# Fitting a helical minibinder to the strands of FabZ

An arginine stands beside a nonpolar patch on the strands of FabZ, the 3-hydroxyacyl-[acyl-carrier-protein] dehydratase of Levilactobacillus brevis. It offers our 94-residue minibinder both a charged tip to pair with and a long stem to lean on. All structures and binding effects here come from computation, not experiment.

Target sequence: MSVLTAAEIMTLIPNRYPILFMDRVDELNPGESITCTKNVTINEEFFQGHFPGNPVMPGVLIIESLAQAASILILKSEQFQGETAYLGAIKQAKFRKVVRPGDVLSLYVEMVKQRSNMGTVKCTASVGEKVACSADLTFIVAAADDKI

Starting binder: SMYLIKLLKEFLQKVENGEMKKMSDLYGEFKRLINRAVADAGSQQEKEQIALDLGELANALLDYPDEDNLSKEEMDKVNRHIAEVLKRVIKKLQ

Structure prediction before any mutation:
Amino acid sequence: MSVLTAAEIMTLIPNRYPILFMDRVDELNPGESITCTKNVTINEEFFQGHFPGNPVMPGVLIIESLAQAASILILKSEQFQGETAYLGAIKQAKFRKVVRPGDVLSLYVEMVKQRSNMGTVKCTASVGEKVACSADLTFIVAAADDKI
Amino acid sequence: SMYLIKLLKEFLQKVENGEMKKMSDLYGEFKRLINRAVADAGSQQEKEQIALDLGELANALLDYPDEDNLSKEEMDKVNRHIAEVLKRVIKKLQ
Repeated sequence: MSVLTAAEIMTLIPNRYPILFMDRVDELNPGESITCTKNVTINEEFFQGHFPGNPVMPGVLIIESLAQAASILILKSEQFQGETAYLGAIKQAKFRKVVRPGDVLSLYVEMVKQRSNMGTVKCTASVGEKVACSADLTFIVAAADDKI
Repeated sequence: SMYLIKLLKEFLQKVENGEMKKMSDLYGEFKRLINRAVADAGSQQEKEQIALDLGELANALLDYPDEDNLSKEEMDKVNRHIAEVLKRVIKKLQ
């Protein structure tokens, strides 16, 4: 059973089509970990350019998907409510499997270090049991200045 | 950003003056720095750039344990490393 629907995700982060890469949150352990699902369909806008006649999900968009999942994990932490998480660095990114239309990405993010308003998350994107991408992301949290 | 460089130089000066006695002093000063820089930013793009500019410094700080019980010798080593990182970040932005 999903913890958050796509509609609920859109209340938490500002990302929208064509750069919103989570269809649901499957599990959320605040301050610890999150698991999300992205259905990779033939209808993704980015397949138009990557590549005509040979649709392959760009590795950088897999990283973006992981970063969006990380944003939810970080922002659902009680100490960071009302703030924005910024990506400061990507470390040790590895791409192990090509991701294509019809694949279902499982996006797993684990908080491994947190010091004040910064931290590191360990991220894994998988298709079934096969790891497609792994990376460590450095985040920095600061006050949001969006007035809605 | 000229303001970010100013804030980084202030942080460096505090480190070189021996004001950072424990790890939480460094984390607190980093938090103060990013919040002031982001508050001064005029756009979301500037805020995102500030976070990228500070990524190396954040990584350096994250490599240390979240402990305030480091010895003076250990803190001196940390402060020398962080000062080196701050100088490198400042140079890269100038």

That arginine, target R115, initially hydrogen-bonds to binder Y27 and the backbone of binder Y64. Nearby, the binder's second and third helices cover target M118 and I140 and reach target Y86. Each mutant is compared with the parent sequence, meaning the best design so far.

## Helix 2 across R115 and I140

The model suggests that Y27L+D66W lowers affinity. On helix 2, binder L27 still touches target R115 but loses the tyrosine's hydrogen bond and its contact with target M118. In the binder's loop, W66 rests against R115 as the aspartate did, while the Y64 backbone bond disappears. A looser hold on the arginine may be the cost, though neither substitution is tested alone.

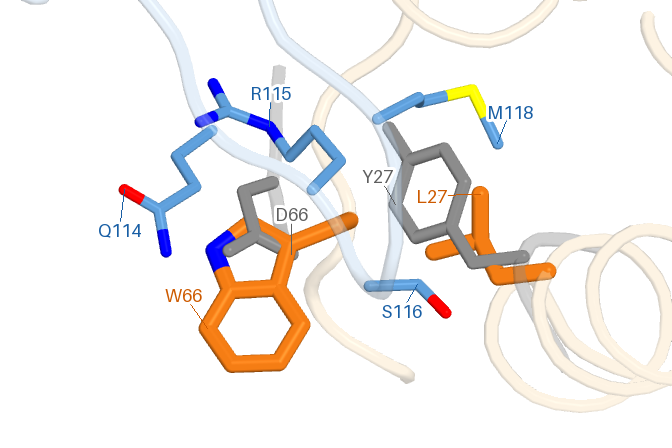
Y27L+D66W beside target R115 and M118, with old side chains in gray, new ones in orange and target residues in blue. These views use one predicted model apiece and draw its polar contacts as dashes; the description keeps to bonds found in a majority of the models.

With I34K+Q44R, predicted affinity falls. Binder K34 keeps the isoleucine's contact with target I140, reaches target N117 and hydrogen-bonds to the backbone of target V141. On helix 3, R44 lies against target Y86, which the glutamine only grazed. I140 gains binder A51 as a partner but loses F30. Charge beside this nonpolar patch may outweigh the added contacts.

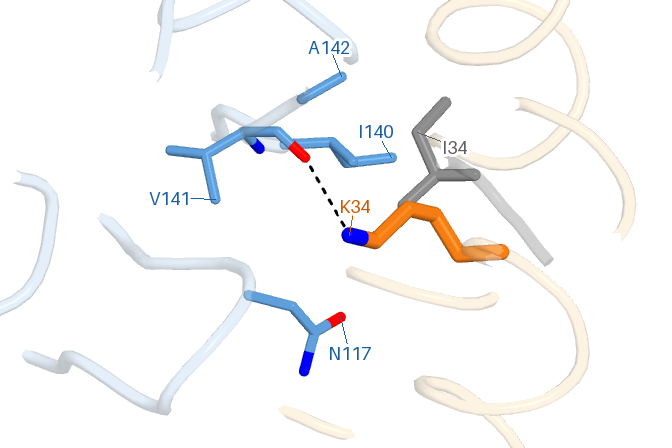
I34K near target N117, I140 and V141.

## Helix 3 beside Y86

If K47R were made, binding would probably be about the same. Either side chain lies against target Y86, and the arginine adds a salt bridge to target D146. Such pairs often gain little when water competes for the charges, which may apply here. The parent sequence keeps K47.

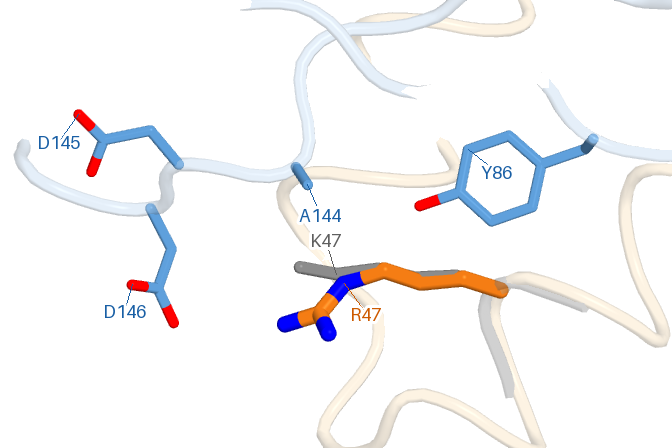
K47R with target Y86 and D146.

The computed outcome of A51E+G55N is a large loss of binding. In the parent sequence, binder A51 sits against target Y86, and binder G55 skims target G88 and I140. The mutant cannot be placed reliably, so its contacts are unknown. Larger, polar side chains may leave helix 3 too little room to approach the strands.

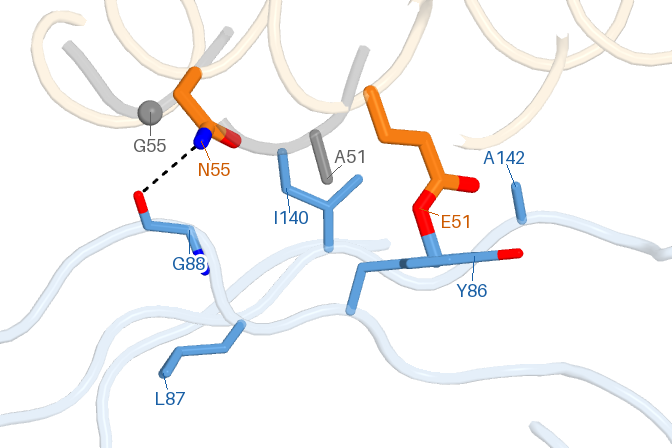
A51E+G55N in relation to target Y86, G88 and I140.

## The surface from R115 to M118

Y27W+P65D is predicted to weaken binding. Binder W27 still covers target R115 and M118 but lacks the tyrosine's hydrogen bond, while loop position 65 only brushes R115 before and after. The bulkier ring may fit less well, or aspartate may suit the loop poorly.

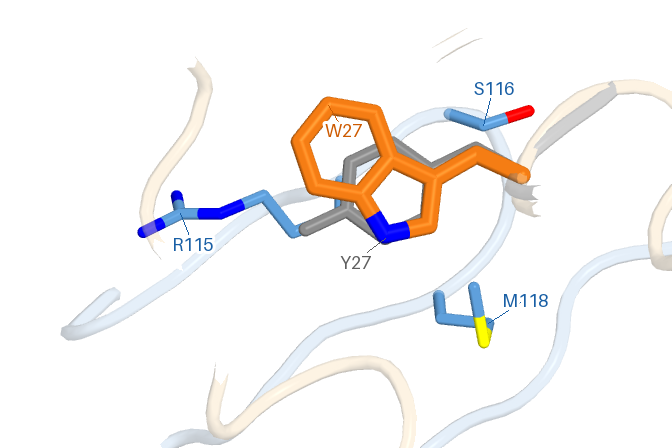
Y27W beside target R115 and M118.

For Y27K+V38I, the modelled consequence is a loss of affinity. Binder K27 gives up the hydrogen bond to target R115 and the contact with target M118, and puts a positive charge near the arginine's own. Binder I38 keeps the valine's contact with target A142 and adds target Y86. Repulsion is a plausible cause, and it could mask any benefit at position 38.

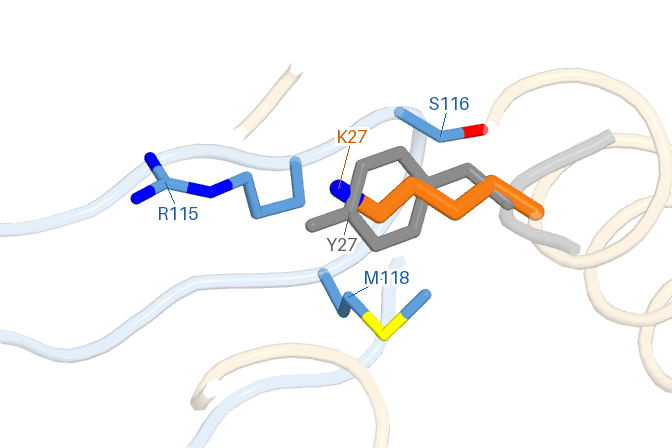
Y27K with target R115, S116 and M118.

If F30H+L61K were made, binding would probably be severely compromised. In the parent sequence, binder F30 covers target M118 and I140, and binder L61 meets M118 from helix 3. No dependable arrangement emerges for the mutant. Polar or charged groups are costly to bury, so the pair may undermine the interface's nonpolar center.

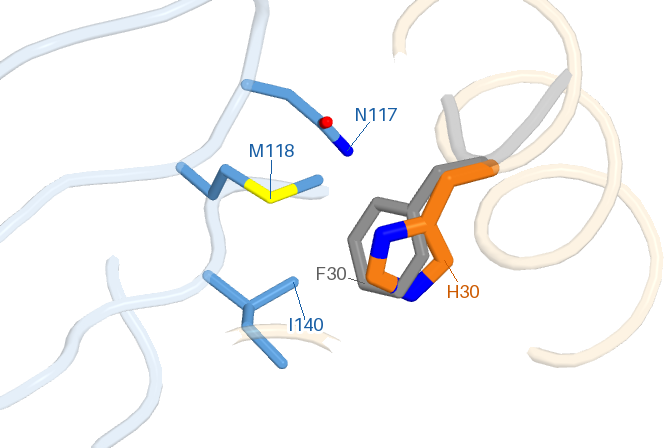
F30H in relation to target M118 and I140.

With K31T, computed affinity falls. The binder's lysine rests against target N117, in a loop. Threonine keeps that contact and hydrogen-bonds to target S116 and N117, while binder D63 gains a salt bridge to target K91. These contacts do not explain the loss, a reminder that extra polar bonds need not improve a design.

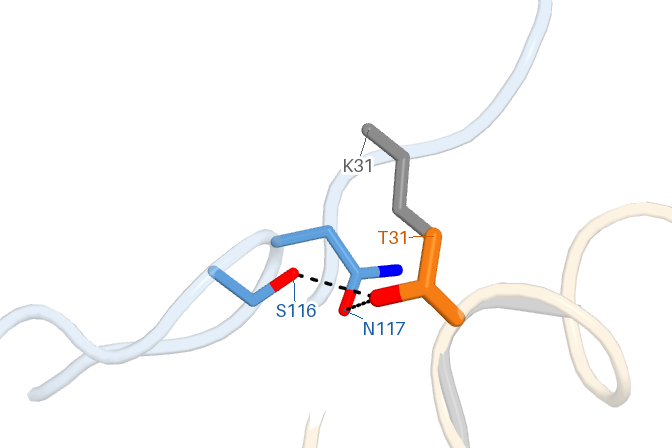
K31T beside target S116 and N117.

The predicted outcome of Y27F+P65A is stronger binding, and this mutant becomes the parent sequence. Binder F27 loses the hydrogen bond to target R115 but lies against R115, S116 and M118. The binder's loop also changes its grip: the A65 backbone hydrogen-bonds to R115, which proline hardly touched, and D68 forms a salt bridge with it. Binder L62, Y64 and D66 release the arginine.

The tyrosine hydroxyl is therefore dispensable in this setting. A six-membered ring may fit better than leucine, tryptophan or lysine, and removing proline may free the loop, but the credit cannot be divided.

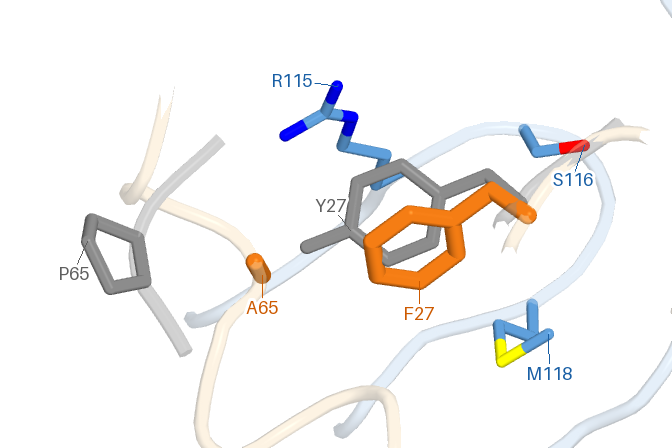
Y27F+P65A around target R115, S116 and M118.

## Helix 2 and its charged and nonpolar partners

The model suggests that S24D+I34V raises affinity, and both substitutions carry forward. Binder S24 scarcely reaches target R115, whereas D24 makes a salt bridge with it. Binder V34 maintains the contact with target I140 using a smaller side chain that, unlike the earlier lysine, stays nonpolar. Charge pairing is an attractive explanation, although valine may contribute too.

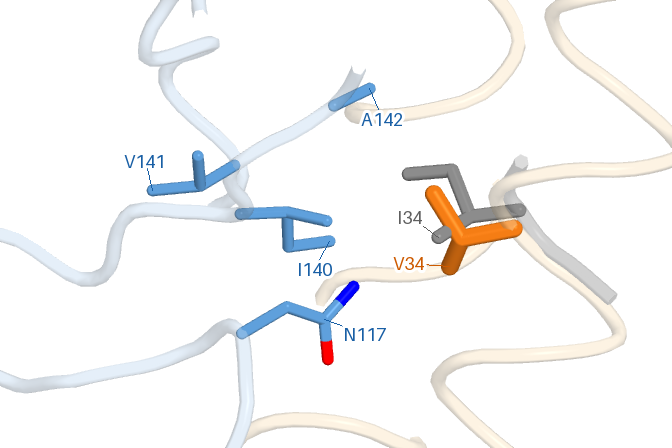
I34V near target I140, V141 and A142.

## Helix 3 along the strands

For L52A, the computed consequence is a gain in binding, so alanine joins the parent sequence. Both side chains make only glancing contact with target L87 and G88, leaving the gain unexplained by contacts. Alanine is small and favors helices, so it might help helix 3 settle against the strand.

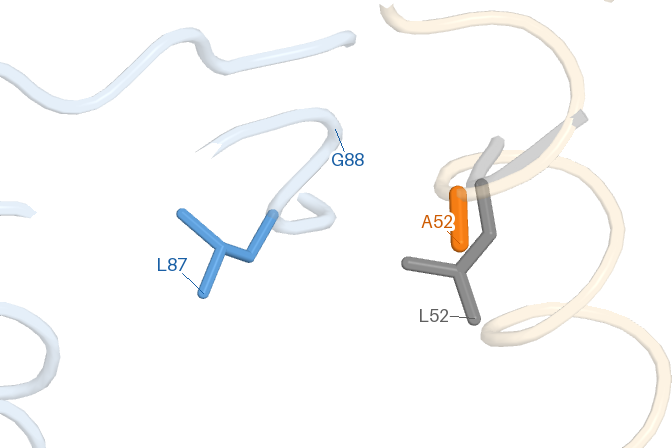
L52A opposite target L87 and G88.

K47F+A58Y is expected to compromise binding severely. Binder F47 stays against target Y86 but forfeits the salt bridge that K47 now makes with target D145. Binder A58 touches target I140, while Y58 also reaches target G88 and M118 and hydrogen-bonds to the backbone of G88 and A89. Packing against target T138 passes from binder N59 to L62, and binder A65 meets target K113. The large ring may displace the helix, though the lost charge pair could also matter.

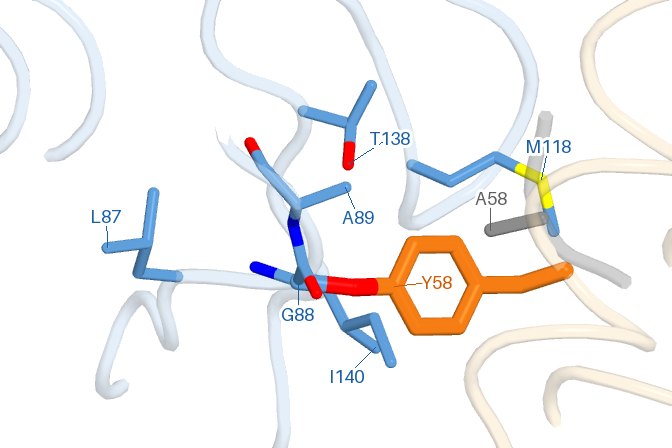
A58Y among target G88, A89, M118 and I140.

With L62F+E67K, predicted affinity falls sharply. Binder L62 rests on target M118 and G119, whereas F62 spreads onto K113, Q114, R115 and T120 as well. In the binder's loop, K67 loses the backbone hydrogen bond that E67 makes to R115. Binder D66 gains a salt bridge to target K113, and binder N59 stops packing against target T138. Either crowding by the ring or charge reversal near the arginine could be responsible.

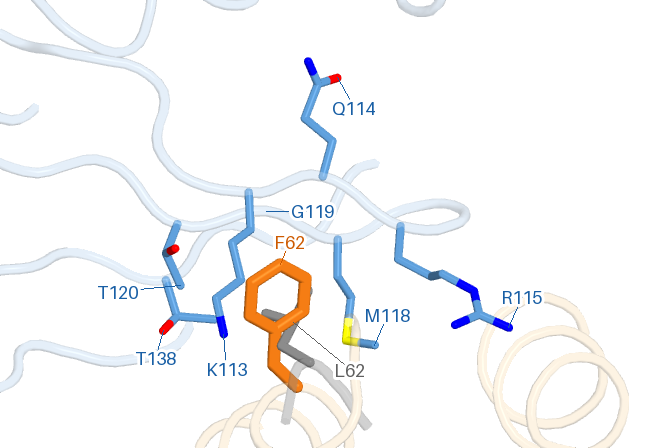
L62F with target K113, R115, M118 and G119.

The modelled outcome of A52L+H81N is weaker binding. The restored leucine, like alanine, only skims target L87 and G88. Position 81, on binder helix 4, has no lasting target contact in either form, and binder Q44 gains a hydrogen bond to target Y86. The contacts offer no clear cause, but the result agrees with the earlier preference for A52, allowing for a possible effect of H81N.

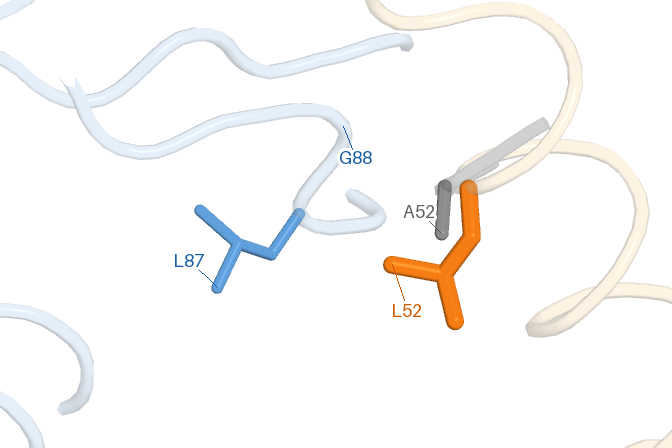
A52L opposite target L87 and G88.

## The binder loop at R115

The model suggests that A39S+D68N leaves affinity about where it was, and the parent sequence is retained. Binder S39 loses the alanine's faint contact with target D145. Binder N68 replaces the salt bridge to target R115 with a hydrogen bond. A neutral partner may suffice here, perhaps because binder D24 already supplies a negative charge.

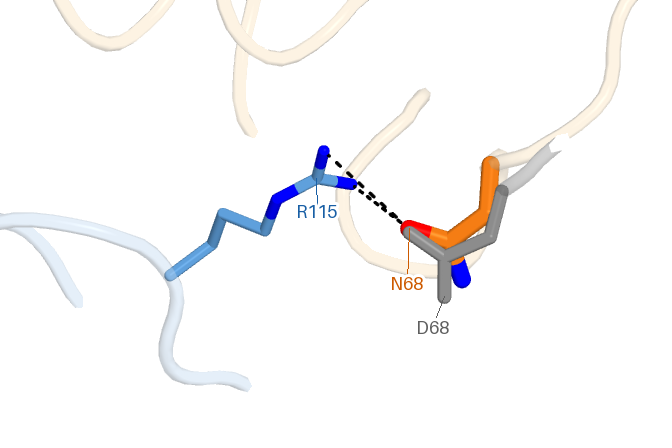
D68N beside target R115.

## The whole interface

The best design carries S24D+Y27F+I34V+L52A+P65A. It is predicted to bind far better than the starting binder, and its interface is modelled with confidence.

Final binder: SMYLIKLLKEFLQKVENGEMKKMDDLFGEFKRLVNRAVADAGSQQEKEQIAADLGELANALLDYADEDNLSKEEMDKVNRHIAEVLKRVIKKLQ

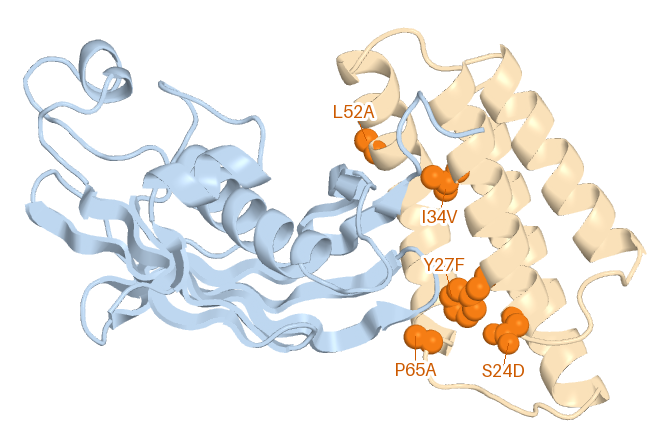
The final complex, with the target in pale blue, the binder in pale orange and side chains that differ from the start as orange spheres.

The predictions favor a binder that covers target M118 and I140 with nonpolar side chains, here F30, V34, A58, L61 and L62. Around target R115, they favor a phenyl ring at binder position 27, an acidic residue at 24, and a loop offering backbone hydrogen bonds from 65 and 67 plus an acidic or neutral polar group at 68. Toward the edges, binder N59 hydrogen-bonds to target T138, K31 meets target N117, and K47, E48 and A51 lie against target Y86, with either lysine or arginine acceptable at 47.

Although many substitutions were tested only in pairs, the predictions also favor keeping binder positions 51, 52, 55 and 58 small. They argue against positive charge near target R115, polar groups in the nonpolar center, and large rings at binder positions 58 and 62, even when those rings touch more of the target.